Binder replacements against Hymenoptera peroxiredoxin-5

A phenylalanine, the second of an adjacent pair on a helix, is the landmark of this site on peroxiredoxin-5 from Hymenoptera. Its helix and the neighbouring strands form a hydrophobic surface bordered by charged side chains.

Target sequence: MPAIRKGDRLPSVILYEALPENRRNILDLVANKKAIIFGVPGAFVPGCSRVHLRGFIEKSTNLKFFGFEEIICVSVNDPFVMSAWGNAKGANDKVRMLADPTASYTKAIGMDVDIPELGGTRSRRYSMATVNGIVKELFIDAPDVKLMCLQTDGVPTYCT

Starting minibinder, 63 residues: MSRADKEAERIRRTVRGESDDFPVFFARFISMFRAADPEFYQKVRGKLSKRDQRRLERFLQLA

Modelled complex:
Amino acid sequence: MPAIRKGDRLPSVILYEALPENRRNILDLVANKKAIIFGVPGAFVPGCSRVHLRGFIEKSTNLKFFGFEEIICVSVNDPFVMSAWGNAKGANDKVRMLADPTASYTKAIGMDVDIPELGGTRSRRYSMATVNGIVKELFIDAPDVKLMCLQTDGVPTYCT
Amino acid sequence: MSRADKEAERIRRTVRGESDDFPVFFARFISMFRAADPEFYQKVRGKLSKRDQRRLERFLQLA
Repeated sequence: MPAIRKGDRLPSVILYEALPENRRNILDLVANKKAIIFGVPGAFVPGCSRVHLRGFIEKSTNLKFFGFEEIICVSVNDPFVMSAWGNAKGANDKVRMLADPTASYTKAIGMDVDIPELGGTRSRRYSMATVNGIVKELFIDAPDVKLMCLQTDGVPTYCT
Repeated sequence: MSRADKEAERIRRTVRGESDDFPVFFARFISMFRAADPEFYQKVRGKLSKRDQRRLERFLQLA
């Protein structure tokens, strides 16, 4: 699928929240709202936890004052893993943790990438702002910034 | 204090280097706000001095 762009409407795709029976259509979830949607290569991946999830959790109050009514994390994981990750990082009522276990949503927006070390199809790192399901802003991280940055000279550097 | 005043102060602190936030992440943050609500963004931006408006413009290039 071609990658989603500014001006495109989000696809009507089911994601899962906390339990497999909790179906959430992403387009319905953001209808008539301003929303942030960000995608990550995987739950518990250090770069995803420290930079993206932690950042949005910390800024959730600001985003709500800006009128963003939904702040949504999507990952190609099952909903039990997403719930556990959200609980571990304090997402609570600040960031909704939505699972895309079949990568159906991720493929539909053209953010799929193969990461064999994580079990196959995963998501690129991206963030977007939407208004009534229309993409208003979109940032996509480079494909080579996934899991870990190697150090030269013996000094460790995280993939940030 | 208004919503616009609160957000202007936070932006002001960041563009002056008075924040510990990750610059690229916060620049993308502000860019998303501007794109989703341009009218409110202009209200917030209008609370900044001209100098801080120029700092904000340069800061957003990080996104």

The binder's first helix lies against that pair, target Phe65 and Phe66, while its second helix spans the target's helix and strands. All structures and binding outcomes described here are computed, and none is measured. Each mutant carries replacements in the binder and is compared with the parent sequence, meaning the best design up to that point.

Met32→Tyr/Ala36→Leu makes predicted binding far weaker. In the parent's second helix, Met32 sits among target Ile36, Phe56, Ser127, Met128, Ala129, Glu137 and Phe139, and Ala36 rests against target Lys34 and Phe68. The mutant cannot be placed reliably on the target. Enlarging side chains one turn apart may crowd this face, but neither replacement can be blamed alone. Both are dropped.

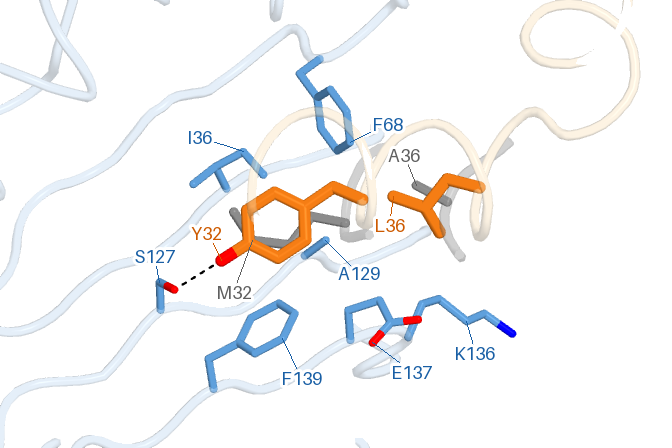
Met32→Tyr/Ala36→Leu, with old side chains gray, new ones orange, and target residues including Ile36, Phe68 and Phe139 blue. These views use one predicted model apiece and draw its polar contacts as dashes; the description keeps to bonds found in a majority of the models.

With Phe29→Leu, in the second helix, predicted affinity increases. The phenylalanine contacts target Leu63, whereas the leucine also reaches target Phe56 and Lys59. A side chain less bulky than the rigid ring may settle more easily against the target helix. Leu29 enters the parent sequence.

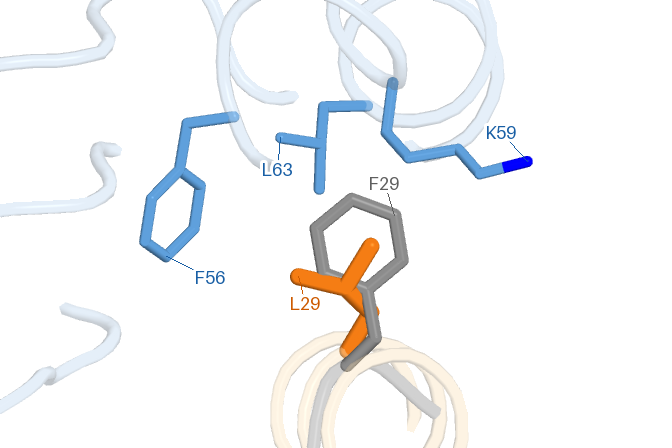
Phe29→Leu beside target Phe56, Lys59 and Leu63.

The Arg10→Ile/Phe22→Asp mutant is predicted to bind far better. In the first helix, Arg10 lies against target Asn62 and hydrogen-bonds to it, while Ile10 only grazes target Asn62 and Phe65. In the loop, Phe22 brushes target Val51, and Asp22 finds no lasting partner. Binder Arg3 also loses packing with target Phe65, as does binder Met32 with target Phe56 and Ser127. These contacts do not explain the gain, and the credit cannot be divided. Both replacements are carried forward.

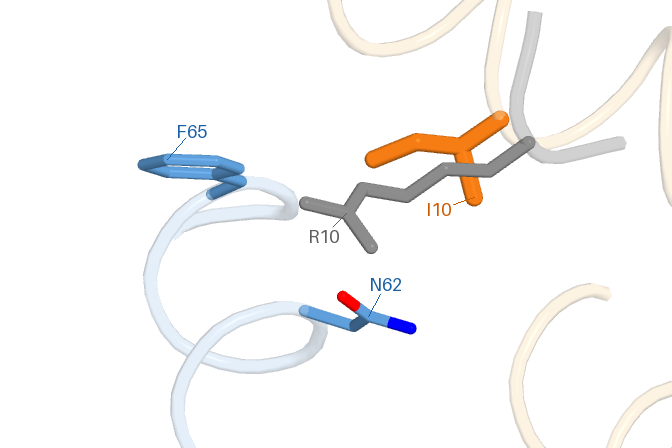
Arg10→Ile with target Asn62 and Phe65.

Leu29→Pro reduces predicted binding. Proline keeps the contact with target Leu63 but loses Phe56 and Lys59. Binder Ile11 and Phe26 gain contact with target Phe66, while binder Asp21 comes near the like charge of target Glu58. Proline lacks the backbone hydrogen that a helix uses for bonding, so distortion of the second helix is a plausible cause. Leucine stays.

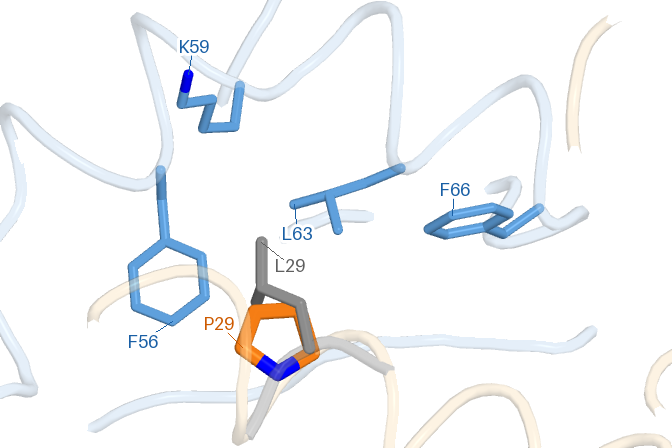
Leu29→Pro near target Phe56, Lys59, Leu63 and Phe66.

Arg3→Tyr/Met32→Trp leaves predicted binding about the same. Position 3 trades a hydrogen bond to the backbone of target Phe65 for packing against that residue. Trp32 retains methionine's contacts and adds target Phe56, Leu63, Phe68 and Ser127. Binder Ile10 and Ile11 gain contact with the phenylalanine pair, and binder Leu29 loses target Lys59. A large ring can evidently fit at position 32 in this setting, but the pair brings no net benefit and is not kept.

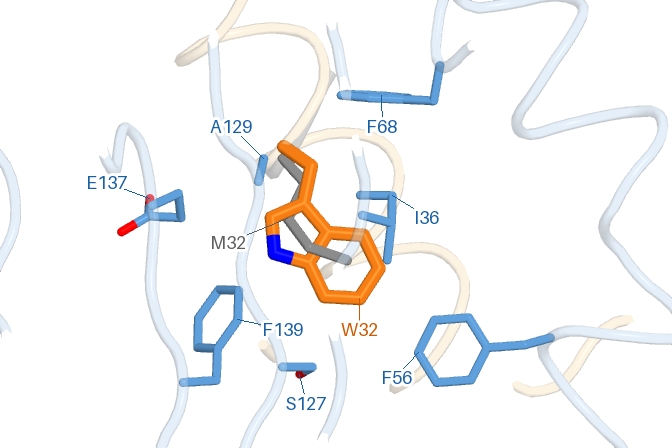
Met32→Trp among target residues including Ile36, Phe56, Phe68 and Phe139.

For Ser31→Asn, predicted affinity is essentially unchanged. Either small polar side chain leans from the second helix onto target Phe139, so the amide appears to offer nothing extra. The parent sequence keeps serine.

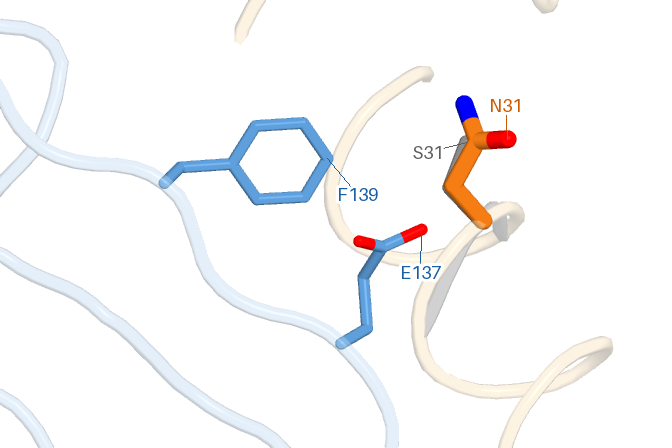
Ser31→Asn next to target Glu137 and Phe139.

Predicted binding is stronger with Glu7→Ser. The glutamate, in the first helix, lies across target Phe65 and Phe66 and hydrogen-bonds to the Phe66 backbone. Serine bonds to the Phe65 backbone instead and still touches Phe66. Binder Arg3 now packs against target Phe65, and binder Ile10 against both rings. A short, uncharged side chain probably lets this helix sit more snugly on the aromatic pair. Ser7 joins the parent sequence.

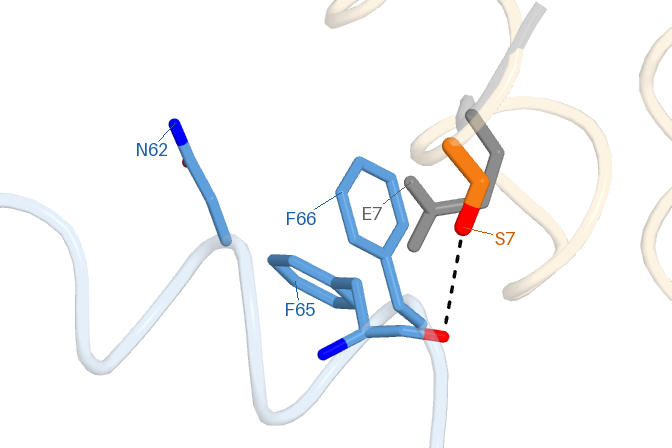
Glu7→Ser with target Asn62, Phe65 and Phe66.

Ile11→Asp is far inferior by the score. Isoleucine rests on target Phe66, but aspartate holds no steady contact with the target. The binder shifts, its Arg3 and Ser7 lose their hydrogen bonds to the target Phe65 backbone, and Arg3 loses its packing there too. A carboxylate is costly to remove from water, and placing one at this hydrophobic spot likely unseats the first helix. Isoleucine is retained.

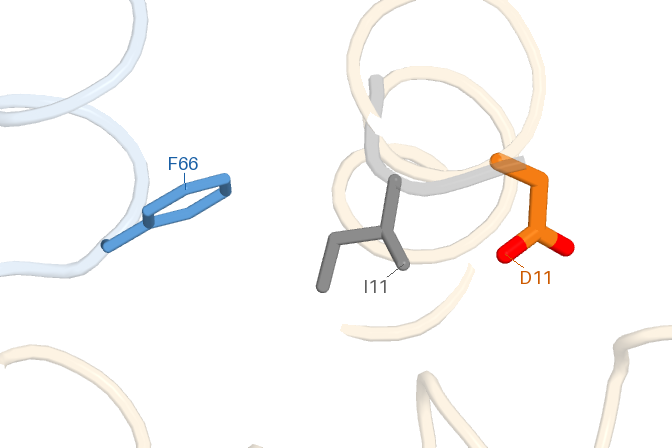
Ile11→Asp beside target Phe66.

Asp22→His has little effect on predicted binding. In the current parent, this loop aspartate forms a salt bridge with target Arg50, which histidine exchanges for a hydrogen bond and packing. Binder Val24, Phe25 and Arg28 lose contact with that arginine, while binder Met32 gains target Phe56. The gains and losses may cancel, and Asp22 remains.

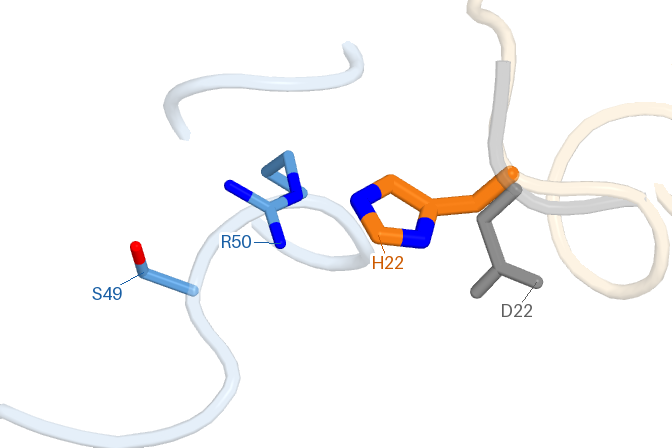
Asp22→His near target Ser49 and Arg50.

The Phe25→Met mutant is predicted to bind about as well as the parent sequence. From the second helix, methionine covers target Gly55 and Phe56 as the ring does, though it no longer reaches target Arg50. A flexible hydrophobic side chain seems sufficient here, but the replacement is not adopted.

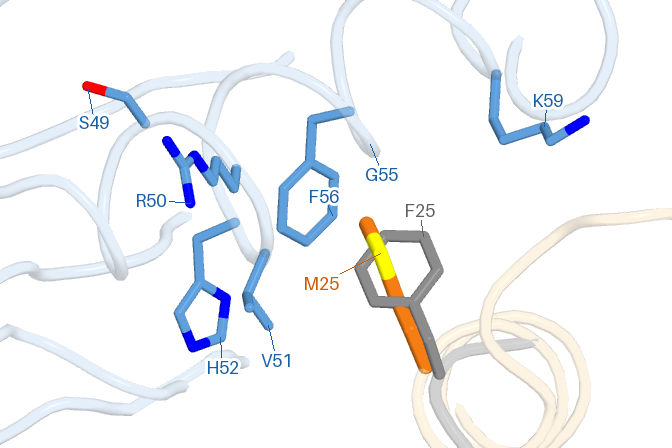
Phe25→Met with target residues including Arg50, Gly55 and Phe56.

After Leu29→Ala, predicted affinity holds roughly level. Leucine's packing against target Phe56, Lys59 and Leu63 gives way to faint contact with Leu63 and Phe66. Binder Phe25 gains target Lys59, and binder Ile30 gains target Phe66 as binder Phe40 loses it. Neighbours may compensate, and the result suggests that leucine's advantage over phenylalanine owes more to reduced bulk than to added contacts. The parent is unchanged.

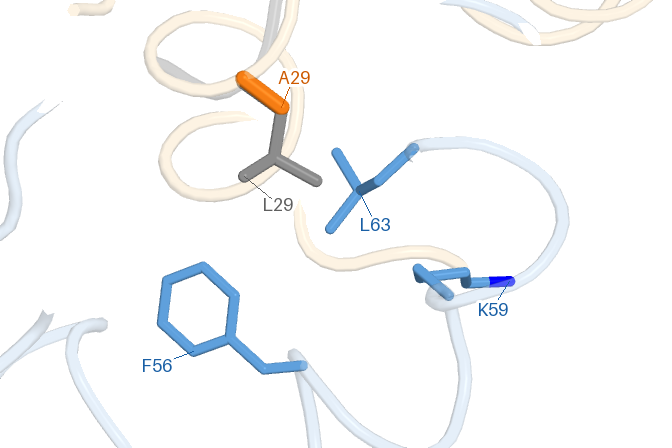
Leu29→Ala facing target Phe56, Lys59 and Leu63.

Arg28→Gln is comparable to the parent by the score. Glutamine still lies against target Phe139, but gives up arginine's salt bridge with target Asp141 and its contact with target Arg50. That bridge from the second helix appears dispensable, perhaps because water competes for both charges. Arg28 stays.

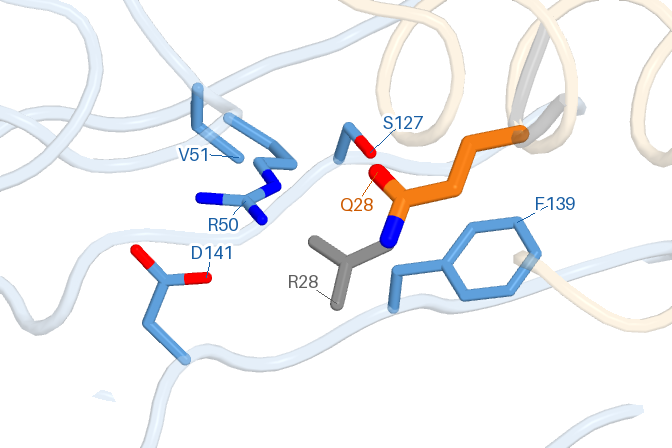
Arg28→Gln with target residues including Arg50, Phe139 and Asp141.

With Asp22→Ser/Phe26→Asp, predicted binding is about unchanged. Ser22 loses the salt bridge to target Arg50 and has no stable partner, and binder Phe25 also leaves that arginine. Asp26 forms a salt bridge with target Lys59 where the ring packs against it in the parent, and binder Ser19 adds a hydrogen bond to the same lysine. One charge pair may offset the other. Neither replacement is kept.

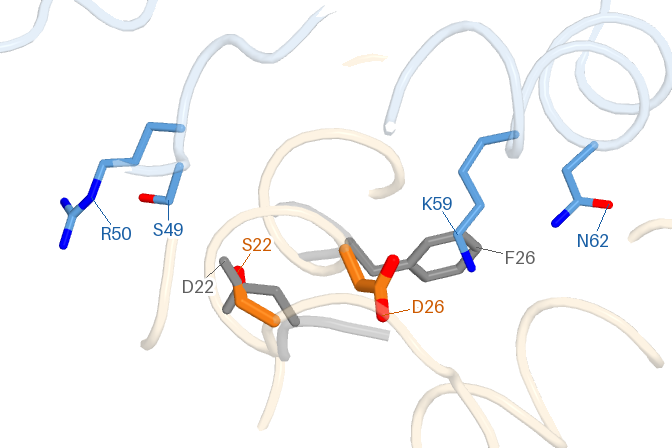
Asp22→Ser/Phe26→Asp near target Ser49, Arg50, Lys59 and Asn62.

Ser7→Val makes no clear difference to predicted affinity. Valine cannot make serine's hydrogen bond to the target Phe65 backbone, but touches both Phe65 and Phe66. Binder Arg3 gains a bond to the target Phe66 backbone, binder Ile11 loses that residue, and binder Asp22 and Phe25 lose target Arg50. Being small and uncharged thus seems to matter more at position 7 than having a hydroxyl. Serine is retained.

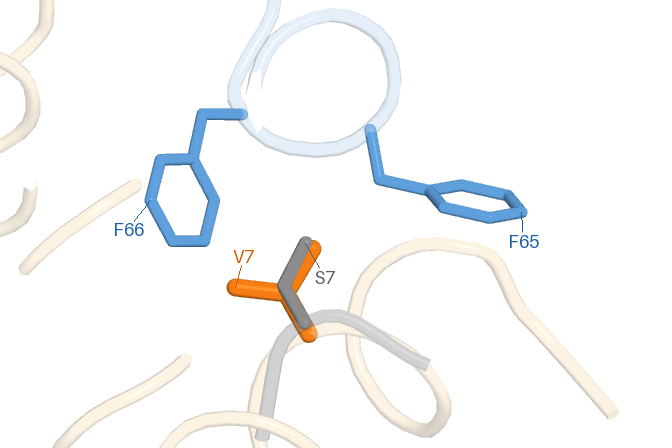
Ser7→Val against target Phe65 and Phe66.

Asp22→Pro/Phe40→Tyr is predicted to bind much like the parent sequence. Pro22 rests against target Arg50 without the salt bridge, and binder Val24 and Arg28 lose that arginine. In the third helix, Tyr40 preserves the ring contact with target Phe66 and adds a hydrogen bond to the target Phe65 backbone. Binder Ala35 also gains target Glu137. The exchanges bring no net advantage and are not carried forward.

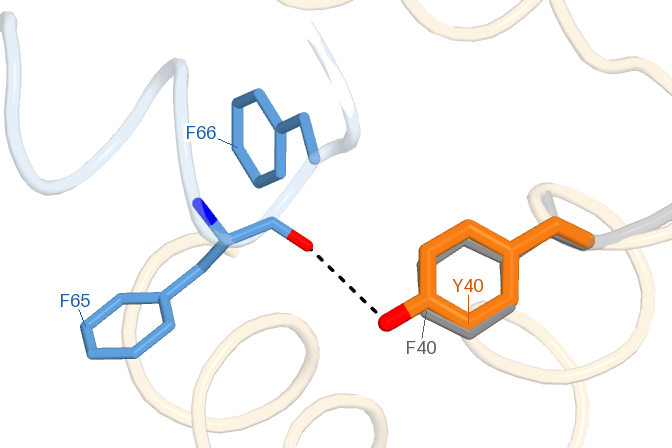
Phe40→Tyr beside target Phe65 and Phe66.

Ala35→Leu leaves predicted binding near that of the parent. Alanine, late in the second helix, touches target Lys136, and leucine extends to target Glu137 as well, while binder Ser31 loses target Phe139. There is room here, but these charged neighbours may offer little reward for more hydrophobic bulk. Alanine stays.

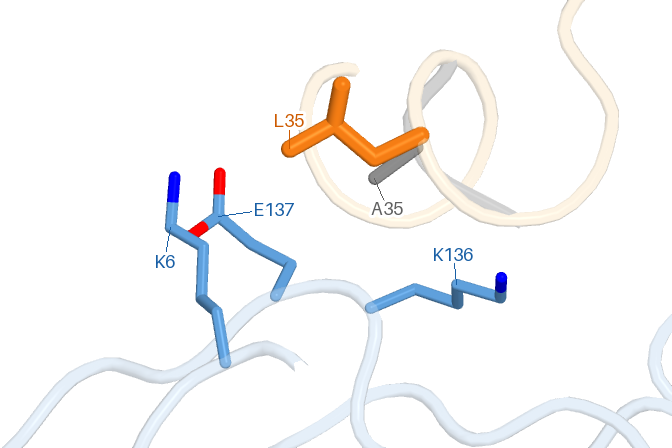
Ala35→Leu with target Lys6, Lys136 and Glu137.

For Leu29→Val, predicted affinity is about the same. Valine keeps target Leu63 and swaps target Phe56 and Lys59 for Phe66, while binder Asp22 and Phe25 lose their contacts with target Arg50. As with alanine, a smaller aliphatic side chain appears adequate. Leucine is retained.

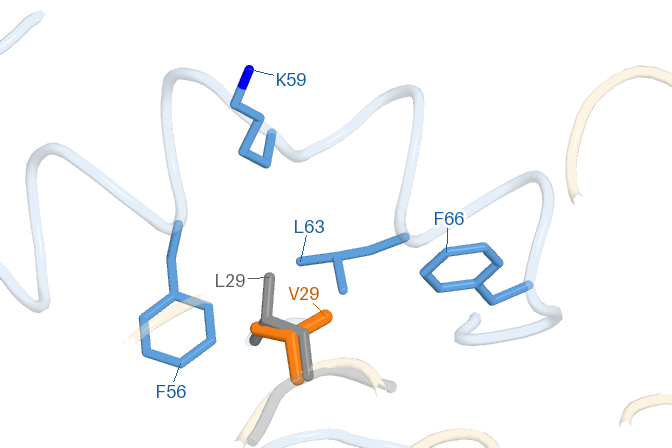
Leu29→Val near target Phe56, Lys59, Leu63 and Phe66.

The best design overall carries Glu7→Ser/Arg10→Ile/Phe22→Asp/Phe29→Leu. It is predicted to bind far better than the starting sequence, and its interface is modelled with confidence.

Final sequence: MSRADKSAEIIRRTVRGESDDDPVFFARLISMFRAADPEFYQKVRGKLSKRDQRRLERFLQLA

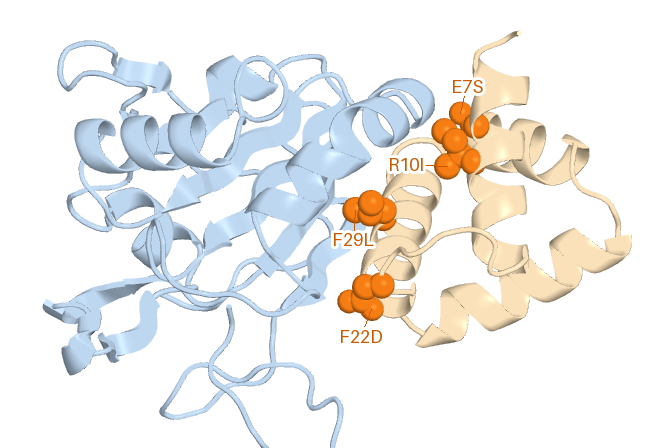
The whole final complex, with the target pale blue, the binder pale orange, and side chains that differ from the start as orange spheres.

The predictions favor a binder that surrounds target Phe65 and Phe66 with compact or hydrophobic side chains. That means a small, uncharged residue at binder position 7 and a hydrophobic one at 11, supported by rings at 33 and 40. Ile10 also lies on this patch, although its benefit is seen only together with Asp22. Aspartate is not uniquely suited to position 22, since mutants containing histidine, serine or proline there fare similarly.

Along the binder's second helix, the predictions favor leucine over phenylalanine at 29, with valine and alanine about as good as leucine, and accept phenylalanine or methionine at 25. Met32 covers the target's strands around Ile36, Ala129 and Phe139, and tryptophan is tolerated there alongside Tyr3. The peripheral salt bridges to target Arg50 and Asp141 look optional. The changes to avoid, on the computed evidence, are aspartate at binder position 11, proline within the helix at 29, and the combination of tyrosine at 32 with leucine at 36.